# Minibinder mutations against UPF0102 protein A3D14_02765

The target is UPF0102 protein A3D14_02765 from unclassified Candidatus Saccharibacteria.

Target sequence: MTNFAHGRHAEAVAAEYLENEGYVVLEQNYRTRWCEIDIVAEKGKRVYFTEVKYRQTGAQGGGLDYITPQKLKQMKFAADFWVQDHGWTGDYTLAAIELSGPEYTVENCIFDL

Starting binder: QIFLSERLKRRIIPLIEAVIEKYIRRGETVTLFDVMDEAMPRLRADDDDDDDDDDSYDILDILMFILENFPYIYRRFLRRAAAAQ

The predicted pose of the binder on its target:
Amino acid sequence: MTNFAHGRHAEAVAAEYLENEGYVVLEQNYRTRWCEIDIVAEKGKRVYFTEVKYRQTGAQGGGLDYITPQKLKQMKFAADFWVQDHGWTGDYTLAAIELSGPEYTVENCIFDL
Amino acid sequence: QIFLSERLKRRIIPLIEAVIEKYIRRGETVTLFDVMDEAMPRLRADDDDDDDDDDSYDILDILMFILENFPYIYRRFLRRAAAAQ
């Protein structure tokens, strides 16, 4: 499976995981010329703009420490763009899900980045 | 915190306003997409960007500034149009 195909499958697994945890998945693969969001999910009248990261091995450990300040800024812009584009007036936050290995195991979740 | 110089803000705001005014004169609705799509190429292609070390910036900071200020600037133009009737 190619890296692109791994990324697509990881997003699908993450969406199913969120649904099993009681989230309503509003969109997947939101794209504009200026930004992307992997998953937009809602729970408890709060929207979670979710980044999905896949690694072929789980050997690194340590969670989602790879979210750099620049990446966080990109995620915040995308969230704010979606909020304005959709007229969302409720609460929202950023989230991330890390999957790893051939079974696409959920290794880490952060729901208030 | 995202920070843009006042010099850069003075370049961006007129571009936002020009795009909004263009659409309003044509009787068209203007969106955030329209503003970003029209203003960003002019900012990035402007020769002044390359010669102006004081305006070192991340393109994402500019996009965030446009996003934050567009609703205010657009509403201001709509109020002006209504007051002129």

All structures and outcomes here are computed, without any laboratory measurement.

## Around target Trp34 and Phe77

As for step 1, p.Asp37Glu with p.Leu63Val, the binder ends up with far worse predicted binding. Binder Asp37 originally forms a salt bridge with target Arg33 and a hydrogen bond to target Trp34, while binder Leu63 rests against target Trp34 and Phe77. Glutamate lengthens one side chain and valine shortens the other, but no reliable complex emerges to show which matters.

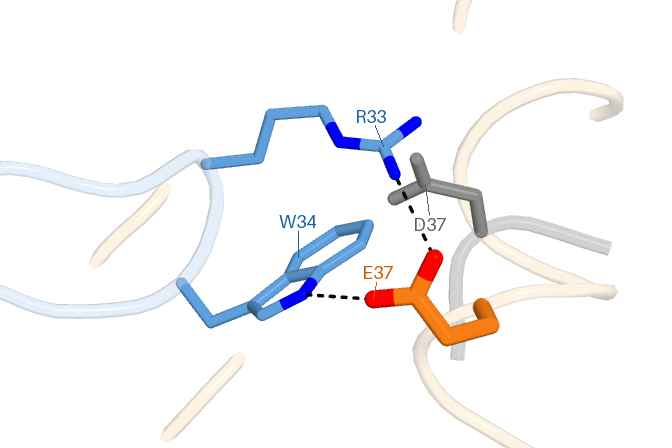
Binder p.Asp37Glu beside target Arg33 and Trp34, with the old side chain gray, the new one orange and target residues blue. These views use one predicted model apiece and draw its polar contacts as dashes; the description keeps to bonds found in a majority of the models.

With p.Leu60His and p.Leu67Ser in step 2, modelled binding comes out much weaker than for the starting design. Both leucines, on binder helix 3, lie against target Phe77. Leu67 also meets target Asp80 and Phe81, and its backbone hydrogen-bonds to target Gln84. The variant's placement is uncertain, but polar replacements probably suit this aromatic surface poorly.

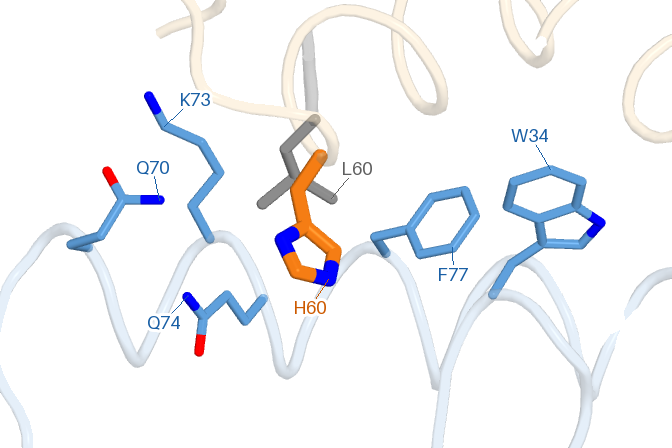
Binder p.Leu60His near target Lys73, Gln74 and Phe77.

Binding-wise, the step 3 variant, p.Ile2Asp with p.Leu67Arg, is predicted to be severely impaired. Binder Ile2, in a loop, has no lasting target contact. Arginine at 67 could in principle pair with target Asp80, but it also brings charge to two phenylalanine rings, and no dependable arrangement results.

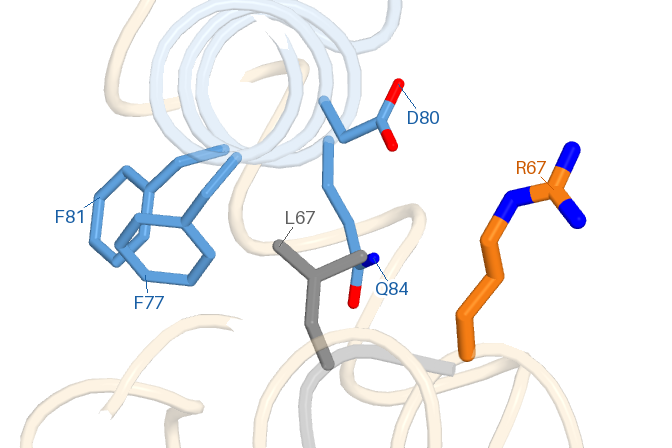
Binder p.Leu67Arg, overlaid on the earlier design's pose, near target Phe77, Asp80, Phe81 and Gln84.

Computed binding after p.Asp61Leu and p.Leu63Gln in step 4 is far worse than that of the best design so far. Leucine cannot keep binder Asp61's salt bridge to target Lys73, and glutamine puts an amide where Leu63 meets aromatic rings. Either could contribute, and the new contacts are unresolved.

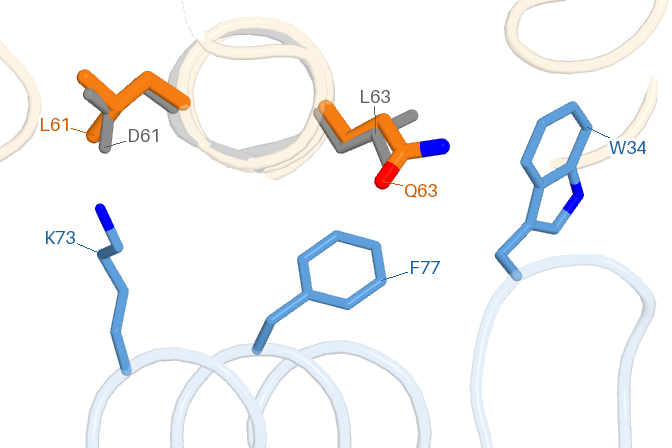
Binder p.Leu63Gln and p.Asp61Leu near target Trp34, Lys73 and Phe77.

For p.Asp37Glu, p.Leu60Met and p.Asp61Glu in step 5, predicted affinity goes down sharply. Both glutamates keep their salt bridges, and Glu37 adds packing against target Trp34. Met60 retains target Lys73 and Phe77 but loses Gln74. Binder Phe33 also leaves target Thr32, and binder Asp58 loses its hydrogen bond to target Gln70. These modest changes do not fully explain so large a drop.

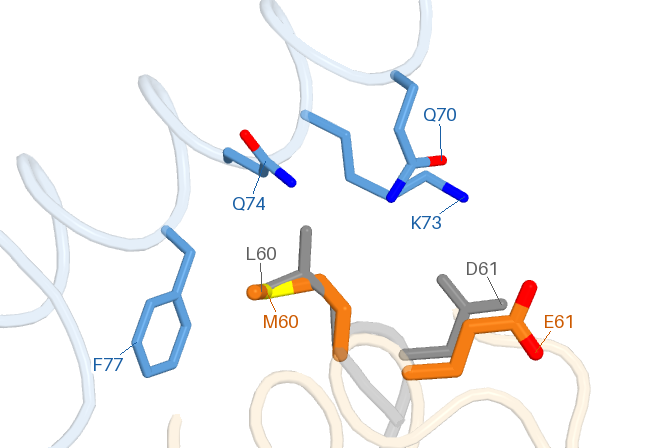
Binder p.Leu60Met and p.Asp61Glu near target Gln70, Lys73, Gln74 and Phe77.

## Around target Phe77 and Phe81

Incorporating p.Asp37Asn, p.Met40Phe and p.Leu67Asn in step 6 is expected to reduce affinity greatly. Together they remove the charge facing target Arg33, put a rigid ring where flexible binder Met40 touches target Trp34, and make position 67 polar. No credible complex forms, and their effects cannot be separated.

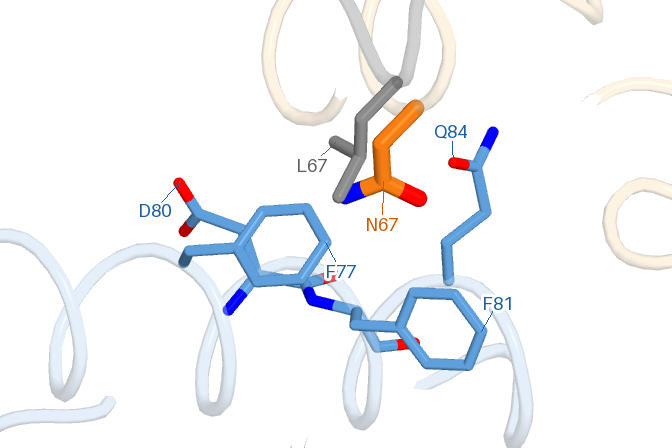
Binder p.Leu67Asn near target Phe77, Asp80, Phe81 and Gln84.

As for step 7, combining p.Phe33Gln, p.Asp46Glu and p.Leu67Gln, predicted binding ends up far worse. Binder Asp46 makes no persistent target contact, whereas binder Phe33 and Leu67 both cover target Phe81. Two amides plausibly cover that ring less well, although the variant cannot be placed reliably.

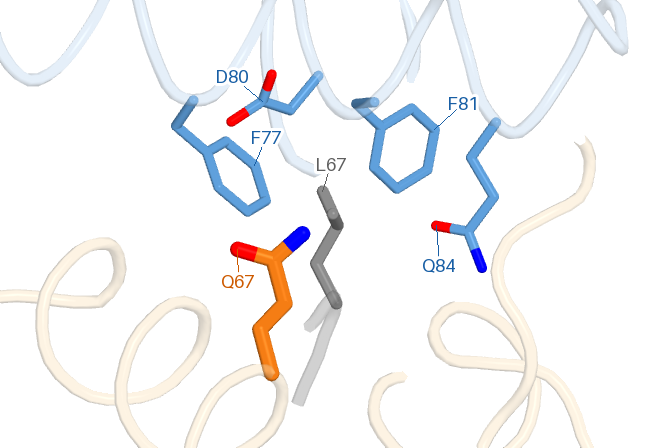
Binder p.Leu67Gln near target Phe77, Asp80, Phe81 and Gln84.

With p.Met36Leu and p.Leu67Gln in step 8, computed binding again comes out much weaker. Met36, on binder helix 2, spans target Trp34, Phe77 and Phe81, a reach that branched leucine may lack. The bound arrangement is uncertain, and the polar residue at 67 could itself explain the loss.

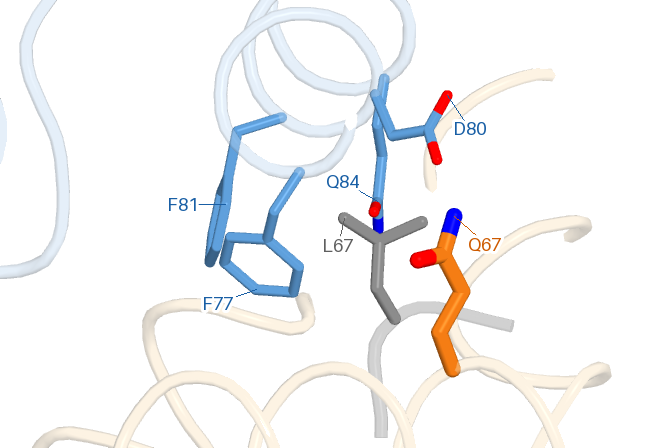
Binder p.Leu67Gln beside target Phe77, Asp80, Phe81 and Gln84.

## Around target Lys73 and Trp34

Binding-wise, the step 9 variant, with p.Met40Tyr, p.Asp58Ala and p.Met64Ala, is predicted to be impaired. Tyr40 does not keep methionine's contact with target Trp34, and binder Asp37 loses its hydrogen bond to that residue. Ala58 gives up the polar links to target Gln70 and Lys73. Whereas Met64 lies along target Lys73, Lys76 and Phe77, Ala64 only grazes Phe77. The thinner interface probably accounts for the decline.

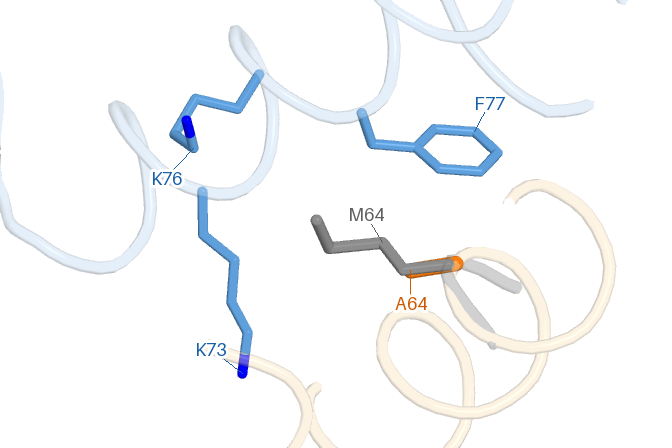
Binder p.Met64Ala near target Lys73, Lys76 and Phe77.

Modelled binding after p.Asp58Asn and p.Phe70Asp in step 10 is far below that of the best design so far. Neutral asparagine cannot form the binder loop's salt bridge to target Lys73. Binder Phe70 only brushes target Gln84, so a charge there might instead disturb the binder's own packing. No trustworthy complex is available to distinguish these possibilities.

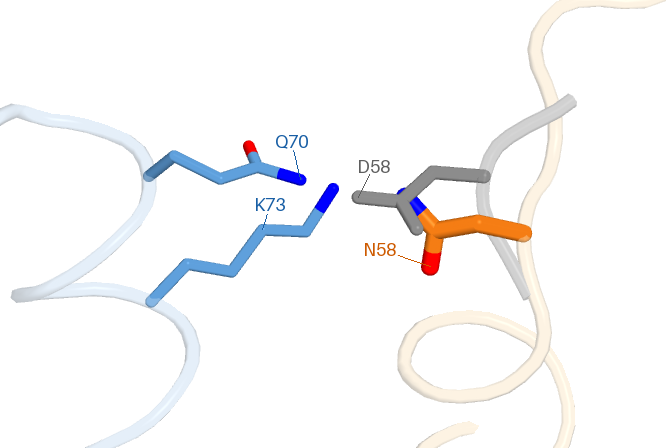
Binder p.Asp58Asn near target Gln70 and Lys73.

For p.Leu32Met and p.Leu63Val in step 11, predicted affinity falls steeply. Val63 still touches target Trp34 and Phe77, but Met32 meets target Gln84 in place of Phe81. Binder Met36 loses target Phe77, and binder Phe33 loses target Thr32, suggesting that helix 2 sits less snugly. None of the mutations so far is kept.

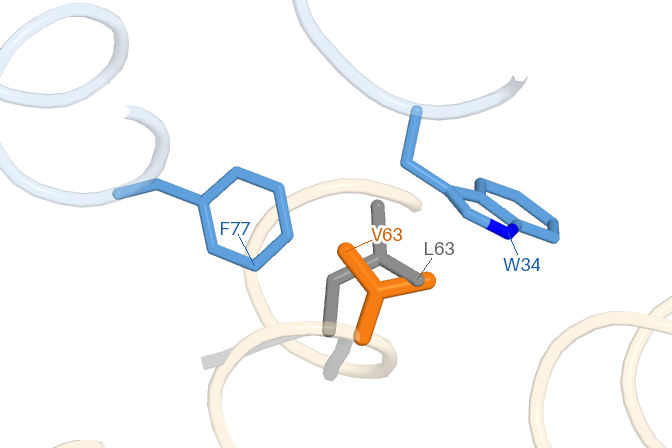
Binder p.Leu63Val near target Trp34 and Phe77.

## Around target Phe81 and Gln84

Incorporating p.Leu32Phe and p.Pro71Ala in step 12 is expected to boost affinity. Binder Phe32 keeps leucine's contact with target Phe81 and also reaches Gln84. Ala71 loses proline's marginal touch on target Gln84 but may favor a more regular helix 3. Either could help, and both are carried forward in the new best design so far.

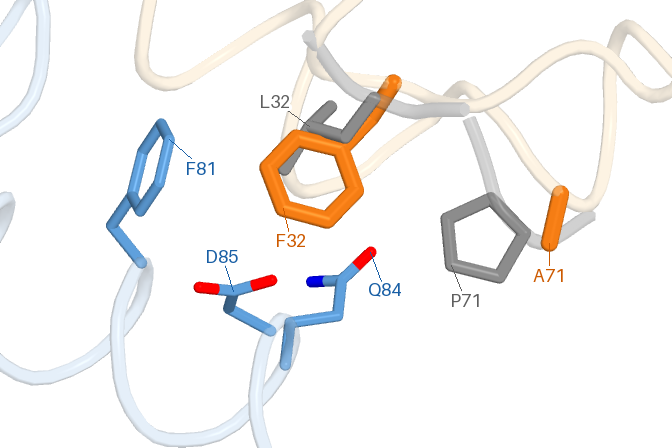
Binder p.Leu32Phe and p.Pro71Ala near target Phe81, Gln84 and Asp85.

As for step 13, p.Phe32Val with p.Phe33Tyr, the binder ends up with about the same predicted binding as the step 12 design. The small Val32 leaves target Phe81 and scarcely reaches Gln84, and binder Met64 loses target Lys73. Tyr33 keeps target Phe81 and adds a hydrogen bond to Asp85, which may offset those losses. Neither mutation is retained.

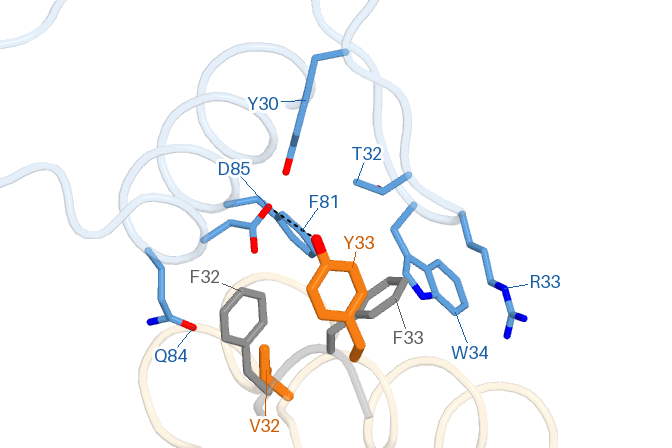
Binder p.Phe33Tyr and p.Phe32Val near target Phe81, Gln84 and Asp85.

With p.Phe33Leu, p.Asp46Glu and p.Ile59Thr in step 14, computed binding comes out stronger than for the best design so far. Leu33 rests on target Phe81 just as phenylalanine does, so an aromatic ring appears unnecessary here. Binder positions 46 and 59 have no stable target contact before or after. The contacts do not explain the gain, and all three mutations are carried forward.

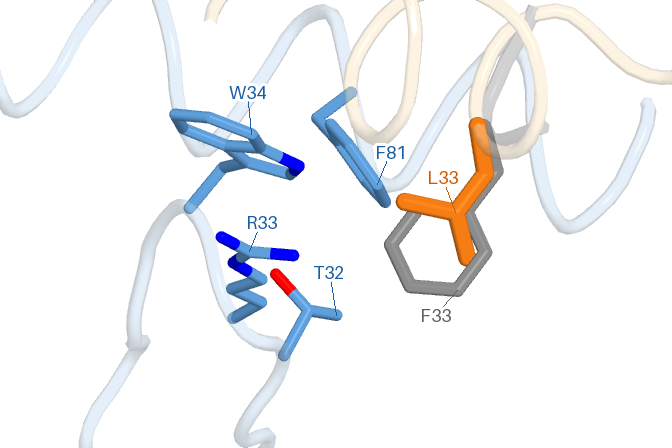
Binder p.Phe33Leu near target Thr32, Arg33, Trp34 and Phe81.

Binding-wise, the step 15 variant, p.Asp53Pro with p.Leu67Val, is predicted to be impaired relative to the step 14 design. Binder loop position 53 stays clear of the target. Val67 touches the same target residues as leucine but loses the backbone hydrogen bond to target Gln84, while binder Glu68 approaches the like-charged target Asp80. Shorter, β-branched valine may shift the helix, though proline could also contribute.

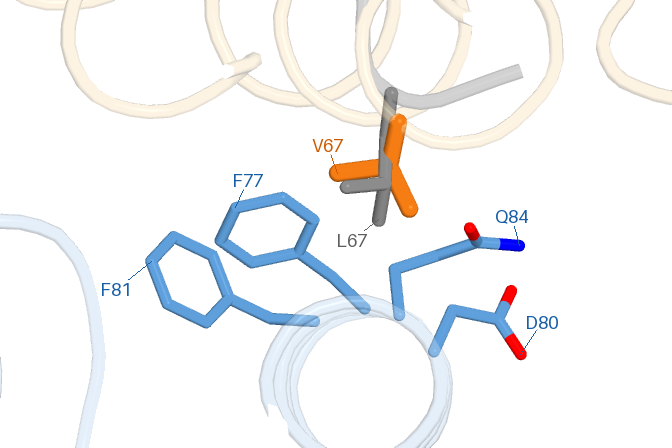
Binder p.Leu67Val near target Phe77, Asp80, Phe81 and Gln84.

Predicted binding after p.Met36Leu, p.Leu60Gln and p.Leu67Ile in step 16 is far worse than that of the best design so far. All three original residues contact target Phe77. Reshaping two and making the third polar probably disrupts that shared packing, but the resulting complex is too uncertain to confirm this.

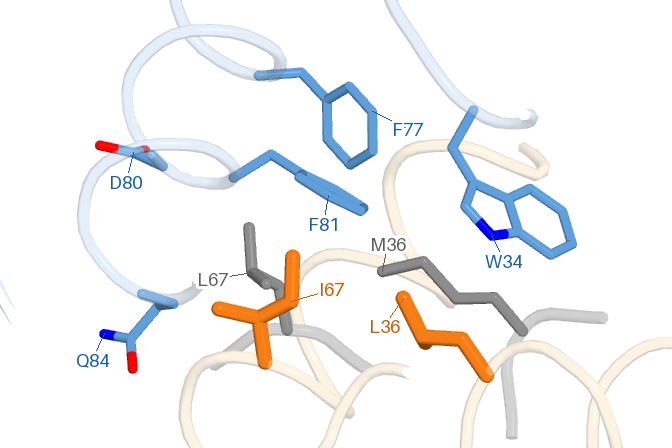
Binder p.Leu67Ile and p.Met36Leu near target Trp34, Phe77, Asp80, Phe81 and Gln84.

## The whole interface

The best design overall comes from step 14 and carries p.Leu32Phe, p.Phe33Leu, p.Asp46Glu, p.Ile59Thr and p.Pro71Ala. Its interface is modelled with confidence, and it is predicted to bind better than the starting design.

Final binder: QIFLSERLKRRIIPLIEAVIEKYIRRGETVTFLDVMDEAMPRLRAEDDDDDDDDDSYDTLDILMFILENFAYIYRRFLRRAAAAQ

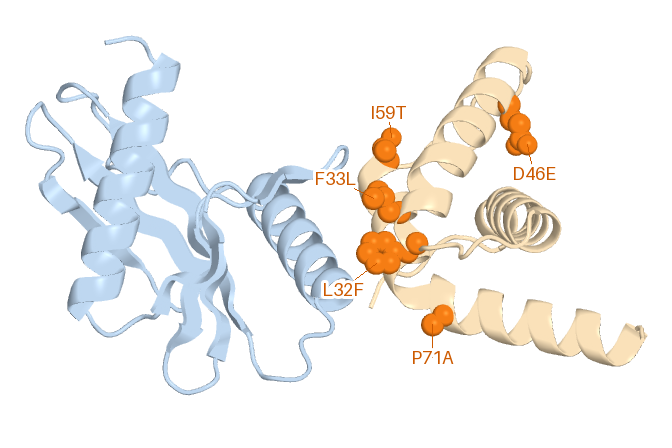
The final complex, with the target pale blue, the binder pale orange and side chains that differ from the start as orange spheres.

The predictions favor nonpolar coverage of target Trp34, Phe77 and Phe81 by binder Met36, Met40, Leu60, Leu63, Met64 and Leu67. At the edge around target Phe81, they favor Phe32 with Leu33, although this region accepts other combinations. They also favor short acidic side chains around the patch, with binder Asp37 facing target Arg33 and binder Asp58 and Asp61 facing target Lys73.

Polar, charged or β-branched replacements for the central leucines are best avoided, as are removing those acidic charges and bringing an acid close to target Asp80. Every variant that replaces binder Leu67 fares worse in the predictions, even with another hydrophobic residue. Because each step combines mutations, these preferences are inferred from groups of changes, and none is established for a single position.